Biochemist: The target is cytochrome c from Acidobacteriota: MCKRFAGAALIAGVLVLASTSYSSPPAGDAAAGKDVFLKKCKTCHGENGQGNEGMANLLKTKIAPFDSDEVQGKSDADIKVIIVEGKGKMKPVKDISDSDINNVIAYVRTFKKK

The starting minibinder is: SEEARERQLRQFREMIKSSDIEQLIQLLAILLEFGDAERAELVRDIFNDAMAALQARAAEQGAAEEVARTVEKLEKKYEEFLERVKRERAASQ

A model of the two together, with the target as the first chain:
Amino acid sequence: MCKRFAGAALIAGVLVLASTSYSSPPAGDAAAGKDVFLKKCKTCHGENGQGNEGMANLLKTKIAPFDSDEVQGKSDADIKVIIVEGKGKMKPVKDISDSDINNVIAYVRTFKKK
Amino acid sequence: SEEARERQLRQFREMIKSSDIEQLIQLLAILLEFGDAERAELVRDIFNDAMAALQARAAEQGAAEEVARTVEKLEKKYEEFLERVKRERAASQ
């Protein structure tokens, strides 16, 4: 990899790629995310992230539980886009900071089954 | 059916009891944007209960002026919902 385009020195490519290409999860605080979730998300997603059946029926849609592969299979970036822009019957969440978005995503990840 | 509607209304009334001002506004906004014309009576009943609860809690917390514009917008959206219901029912003839 590191030799493909440098075409000059060998070796090093690893150096820059390693320092800039690392992947990190969102730096969210799941406890803070729970507080934000209960305020802004519980109405549709249910207190325990199970999906509110009454809302799903009213909206004629499916609200996937947080422990589902559908939810957990989305990237943090995709979940952020959904929160900010909305998707289908889920409206954009207003008055939420990037920090709180990361916190909510961290909370959603706590539902992932081992 | 009427039994299913009664059950849904009870579920929403319990949710309304446990909702704060922000959650009631969220419920009302979603209800009025996505509420189904076929369920107009259910939407009306939920709207009335949620709006009453919103205004009562705003008054209790001294926030009645703070939410007044939002209440006005929600009432206008309900009128728009009723017009949508009228259009969809006319289109079904």

Structural biologist: All the structures and binding outcomes here are computer predictions rather than measurements.

Biochemist: Could F12G with Q26N weaken the interaction?

Structural biologist: Yes, it is predicted to, and no reliable pose emerges. In the starting binder, F12 on helix 1 rests against target G54, M55 and L58, while Q26 on helix 2 hydrogen-bonds to target T43 and the K40 backbone. Glycine removes the ring and asparagine shortens the reach, so either could matter.

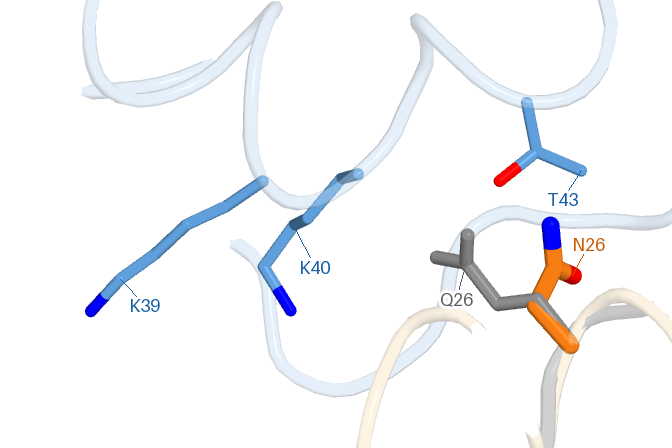
Q26N on the earlier pose near target K39, K40 and T43, with the old side chain gray, the new orange and the target blue. The close-ups each come from a single predicted structure, whose polar contacts are dashed; the text goes by what most predictions agree on, which may be fewer bonds.

Biochemist: True or false: Q8S with Q26T makes a weaker binder.

Structural biologist: False; predicted binding barely shifts, so the starting design stays. Binder position 8 only grazes the target either way. T26 loses glutamine's hydrogen bonds, which suggests they are dispensable, though a new bond from binder Q11 to the target G54 backbone may compensate.

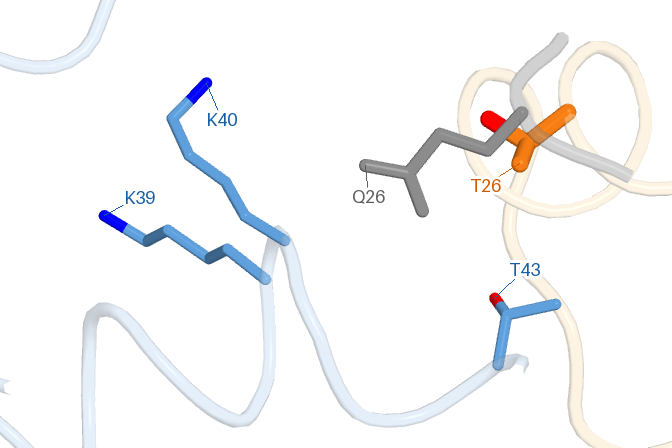
Q26T beside target K39, K40 and T43.

Biochemist: Is Q23G with F34Y a downgrade?

Structural biologist: No, a lateral move in the predictions, and it isn't kept. Binder position 23 gives up its hydrogen bond to the target L38 backbone. Y34 still lies against target L59 and K91, though no longer K89. New polar contacts to target E53 and K42 may offset the losses.

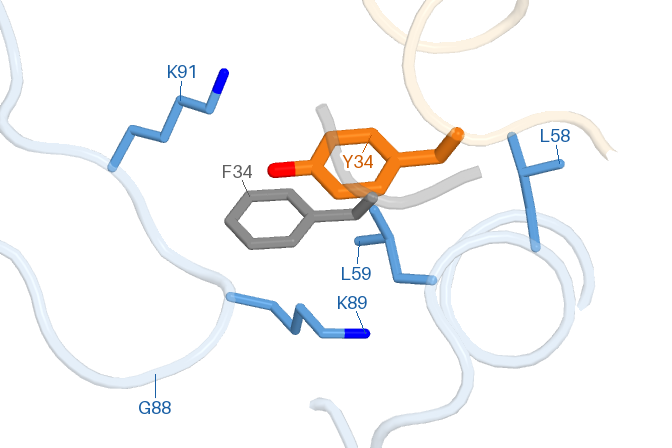
F34Y among target L58, L59, G88, K89 and K91.

Biochemist: Does Q26V with L31Q bind more tightly or more loosely?

Structural biologist: Much more loosely, the model predicts, with no dependable pose. Valine cannot make Q26's hydrogen bonds, but losing those was tolerated with threonine. I suspect L31Q more, since it puts a polar amide where leucine met the greasy target L58.

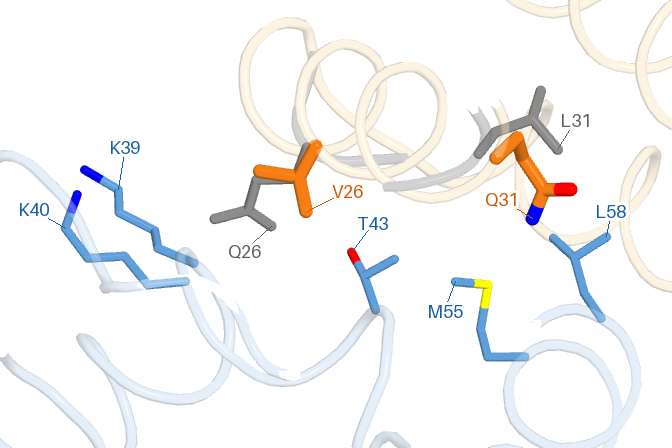
Q26V and L31Q on the earlier pose, near target K40, T43, M55 and L58.

Biochemist: Would Q23A with E38K make binding worse or better?

Structural biologist: Worse, as modelled, and the placement becomes uncertain. The binder managed without Q23's hydrogen bond before, which points toward E38K. That loop glutamate formed a salt bridge with target K60, which a lysine would be expected to repel.

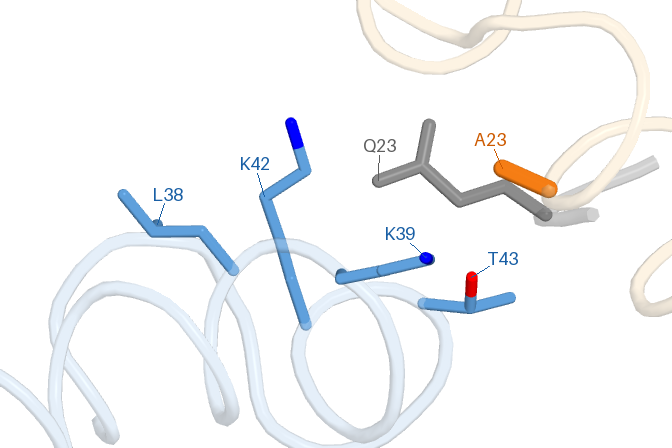
Q23A near target L38, K39, K42 and T43.

Biochemist: Gain, loss or no change from L31M with R39K?

Structural biologist: A large predicted gain, making this the current lead. M31 keeps leucine's contact with target L58. Binder R39 hydrogen-bonded to the target N57 backbone but sat near the positive K60; the lysine rests against N57 without that close approach. Binder I46 now also meets target L58, and binder D36 trades its K60 salt bridge for a backbone-to-backbone hydrogen bond with L58. A snugger fit around that leucine may explain the gain, but neither mutation can be credited alone.

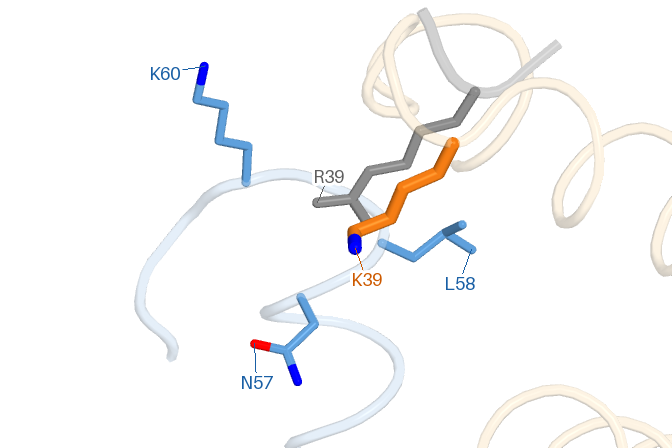
R39K beside target N57, L58 and K60.

Biochemist: Could Q8L with V43A weaken the interaction?

Structural biologist: Yes, it likely does. Binder L8 makes fuller contact than glutamine did, against target E53 and N57, while binder position 43 on helix 3 still just brushes target L58. Leucine is a poor match for those polar neighbors, but the contacts don't clearly explain the drop.

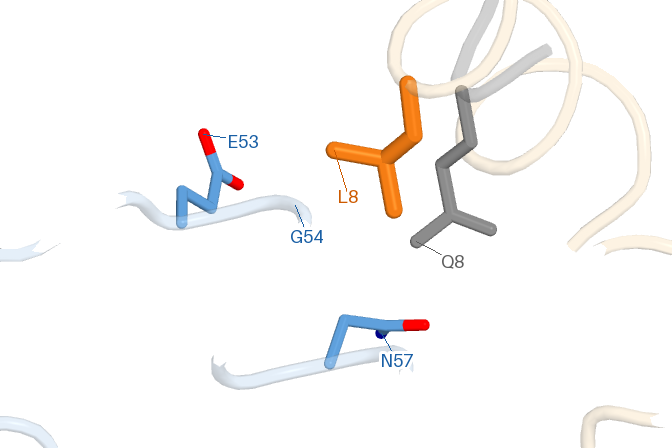
Q8L near target E53, G54 and N57.

Biochemist: True or false: G35V with A56R weakens binding.

Structural biologist: True, by the prediction. Binder position 56 makes no lasting contact either way. In the loop, V35 now presses on target L58, and the neighboring binder D36 loses its backbone bond to that residue. Salt bridges to target K60 return, apparently without making up for it. The loop may need glycine's flexibility.

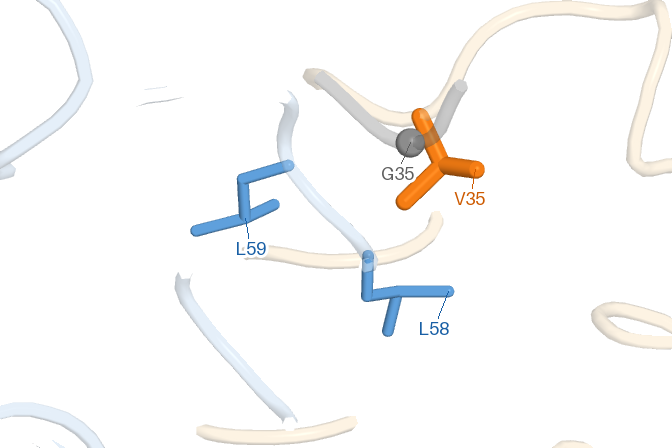
G35V beside target L58 and L59.

Biochemist: Is G35Q with D36N a downgrade from the current lead?

Structural biologist: Yes, a large predicted downgrade, with no trustworthy pose. The loop again loses the glycine that skimmed target L58 and L59, and asparagine removes a negative charge beside target K60. Either could unsettle the backbone bond to L58.

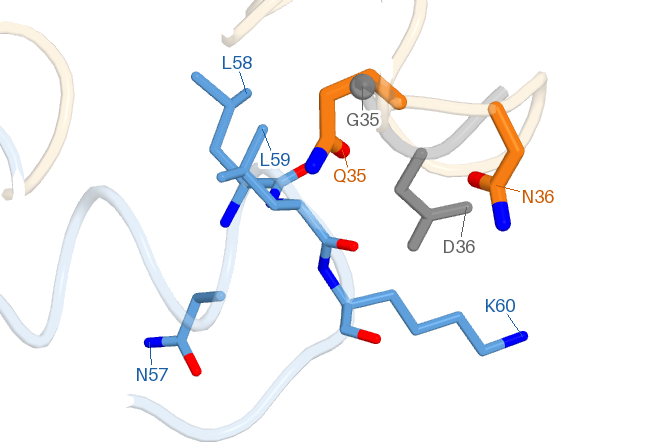
G35Q and D36N on the earlier pose, near target N57, L58, L59 and K60.

Biochemist: Does Q23E with Q26D bind more tightly or more loosely?

Structural biologist: More loosely, in the model. Binder E23 exchanges its hydrogen bond to the target L38 backbone for a salt bridge with target K42, while D26 hardly reaches target K40. Carboxylates cannot donate hydrogen bonds as glutamine does, so nearby lysines may not be enough to make acids suitable here.

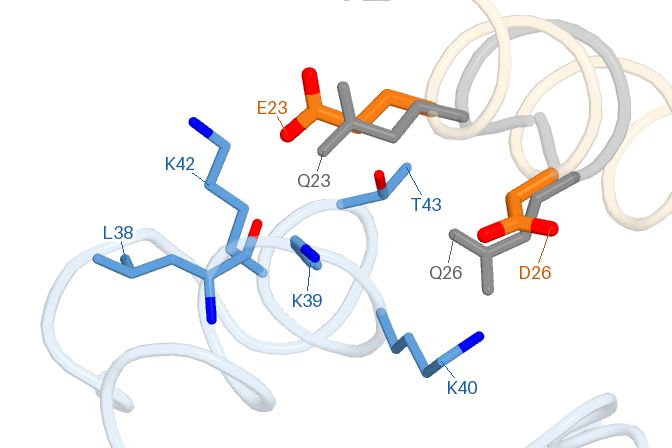
Q23E and Q26D facing target L38, K39, K40, K42 and T43.

Biochemist: Would E22K with I30L make binding worse or better?

Structural biologist: Much worse, by prediction. Reversing the charge at binder position 22 removes its salt bridge with target K40, and position 30 moves from target L59 to M55. Binder F12 also loses target L58, and binder L27 loses M55. The whole interface seems to shift, and either mutation could be responsible.

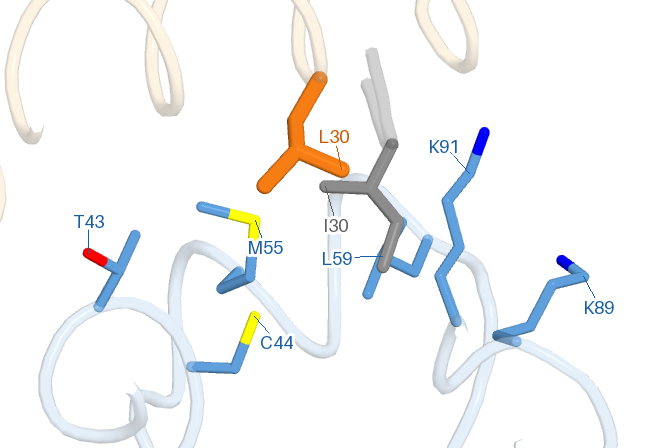
I30L among target T43, C44, M55, L59, K89 and K91.

Biochemist: Gain, loss or no change from A4E with A29D?

Structural biologist: A predicted gain, and this variant becomes the current lead. Binder position 4 stays clear of the target. On helix 2, A29 only grazed target K91, whereas D29 forms a salt bridge with it, alongside the one from binder E33. That is the likelier cause, though the mutations come together.

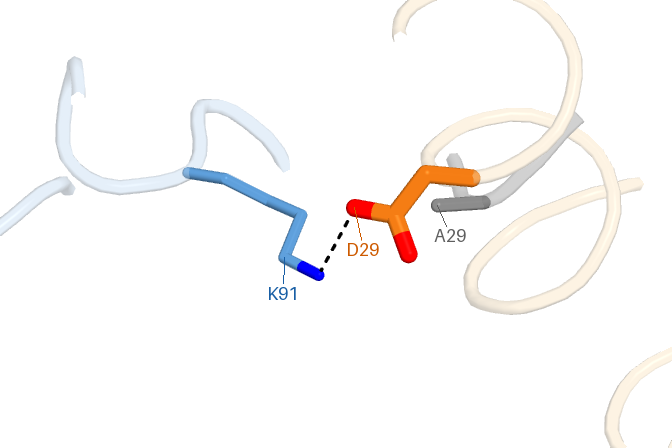
A29D beside target K91.

Biochemist: Could E6Q with K73Q weaken the interaction?

Structural biologist: Unlikely; predicted binding stays similar, and the current lead stands. These binder positions, on helices 1 and 4, have no persistent target contact before or after, so their charges seem to matter little.

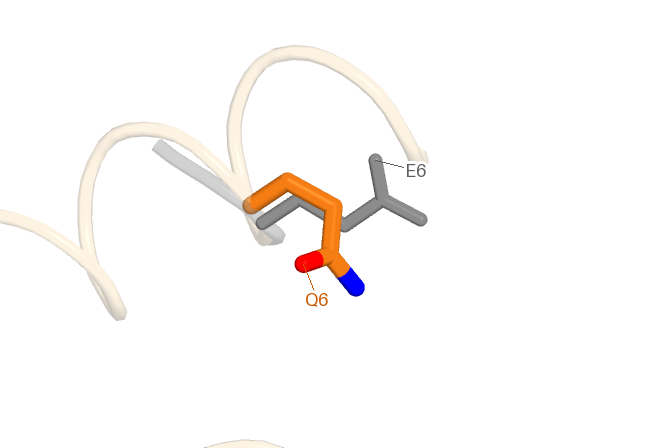
E6Q, with no target residue close enough to draw.

Biochemist: True or false: F12Y with I30Q makes a weaker binder.

Structural biologist: True, it is predicted to be much weaker. Binder Y12 keeps phenylalanine's contacts and adds hydrogen bonds to the target G54 and M55 backbone. Binder Q30 leaves target L59 to lie against K91 and bond to the K89 backbone. The new bonds probably fail to repay burying polar groups and losing isoleucine's hydrophobic contact.

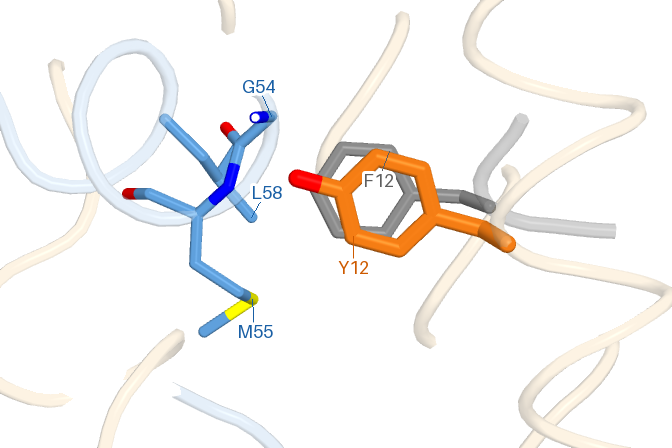
F12Y against target G54, M55 and L58.

Biochemist: Is F12I with F34Y a downgrade?

Structural biologist: Yes, the predictions make it one. Binder I12 reaches only target G54, losing M55 and L58, and Y34 keeps target K89 but loses K91. Since F34Y was tolerated in an earlier variant, losing the broad ring at position 12 is the likelier cause.

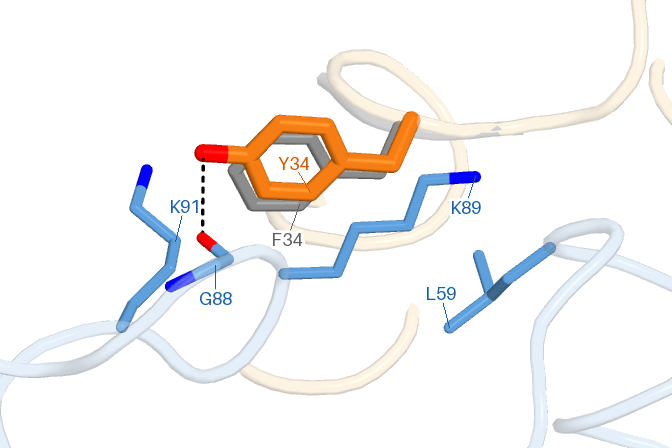
F34Y near target L59, G88, K89 and K91.

Biochemist: Does E33K with L42F bind more tightly or more loosely?

Structural biologist: Far more loosely, as computed. Binder K33 puts a positive charge beside target K91, where glutamate made a salt bridge. On helix 3, the bulkier F42 loses leucine's contact with target L58. Binder F12 and L27 slip from target L58 and M55 respectively, so repulsion, poor fit or both may displace the binder.

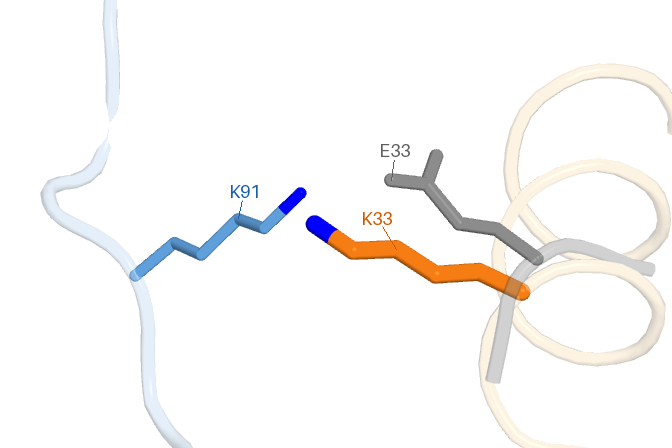
E33K near target K91, with the old binder laid onto the new pose.

Biochemist: Would Q11R with K77R make binding worse or better?

Structural biologist: Neither, by prediction, so it isn't kept. Binder R11 brushes target G54, as glutamine did, and also E53. Binder R77 remains a positive charge near target K91, leaving the chemistry much the same.

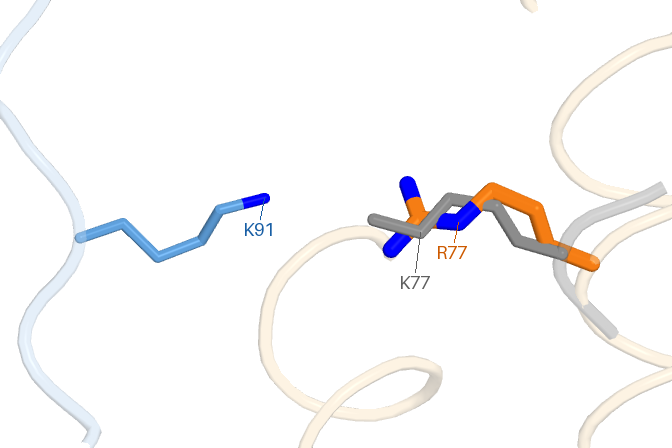
K77R near target K91.

Biochemist: Which design comes out best overall?

Structural biologist: The one carrying A4E, A29D, L31M and R39K, predicted to bind far better than the start, with a confidently modelled interface: SEEERERQLRQFREMIKSSDIEQLIQLLDIMLEFGDAEKAELVRDIFNDAMAALQARAAEQGAAEEVARTVEKLEKKYEEFLERVKRERAASQ

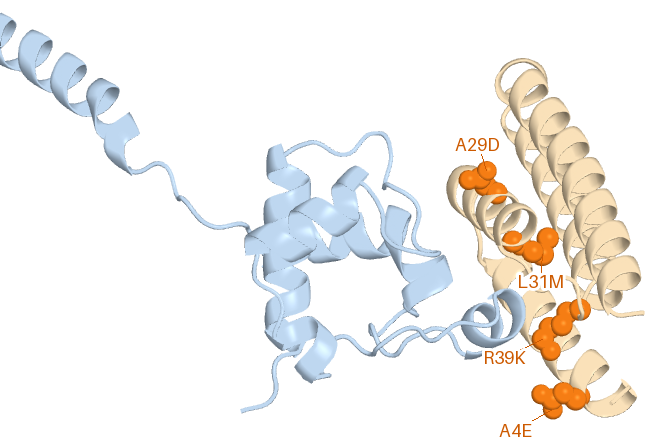
The final complex, with the target pale blue, the binder pale orange and the changed side chains as orange spheres.

Biochemist: What does this target want from a binder?

Structural biologist: The predictions favor hydrophobic cover for target M55, L58 and L59, supplied by binder F12, L27, I30, M31, L42 and I46. They also favor glycine at binder position 35, next to the D36 backbone bond with target L58, and K39 in combination with M31. Around that core, they favor acids facing target lysines: binder E22 toward K40, D29 and E33 toward K91, and D36 near K60. Binder F34 lies along target K89 and K91, while Q23 and Q26 offer hydrogen bonds that seem replaceable.

Since the mutations come in pairs, the cautions are inferences. The predictions argue against polar groups in the hydrophobic core, shrinking F12, enlarging G35 or L42, making both Q23 and Q26 acidic, and swapping acids for lysines opposite the target's own lysines.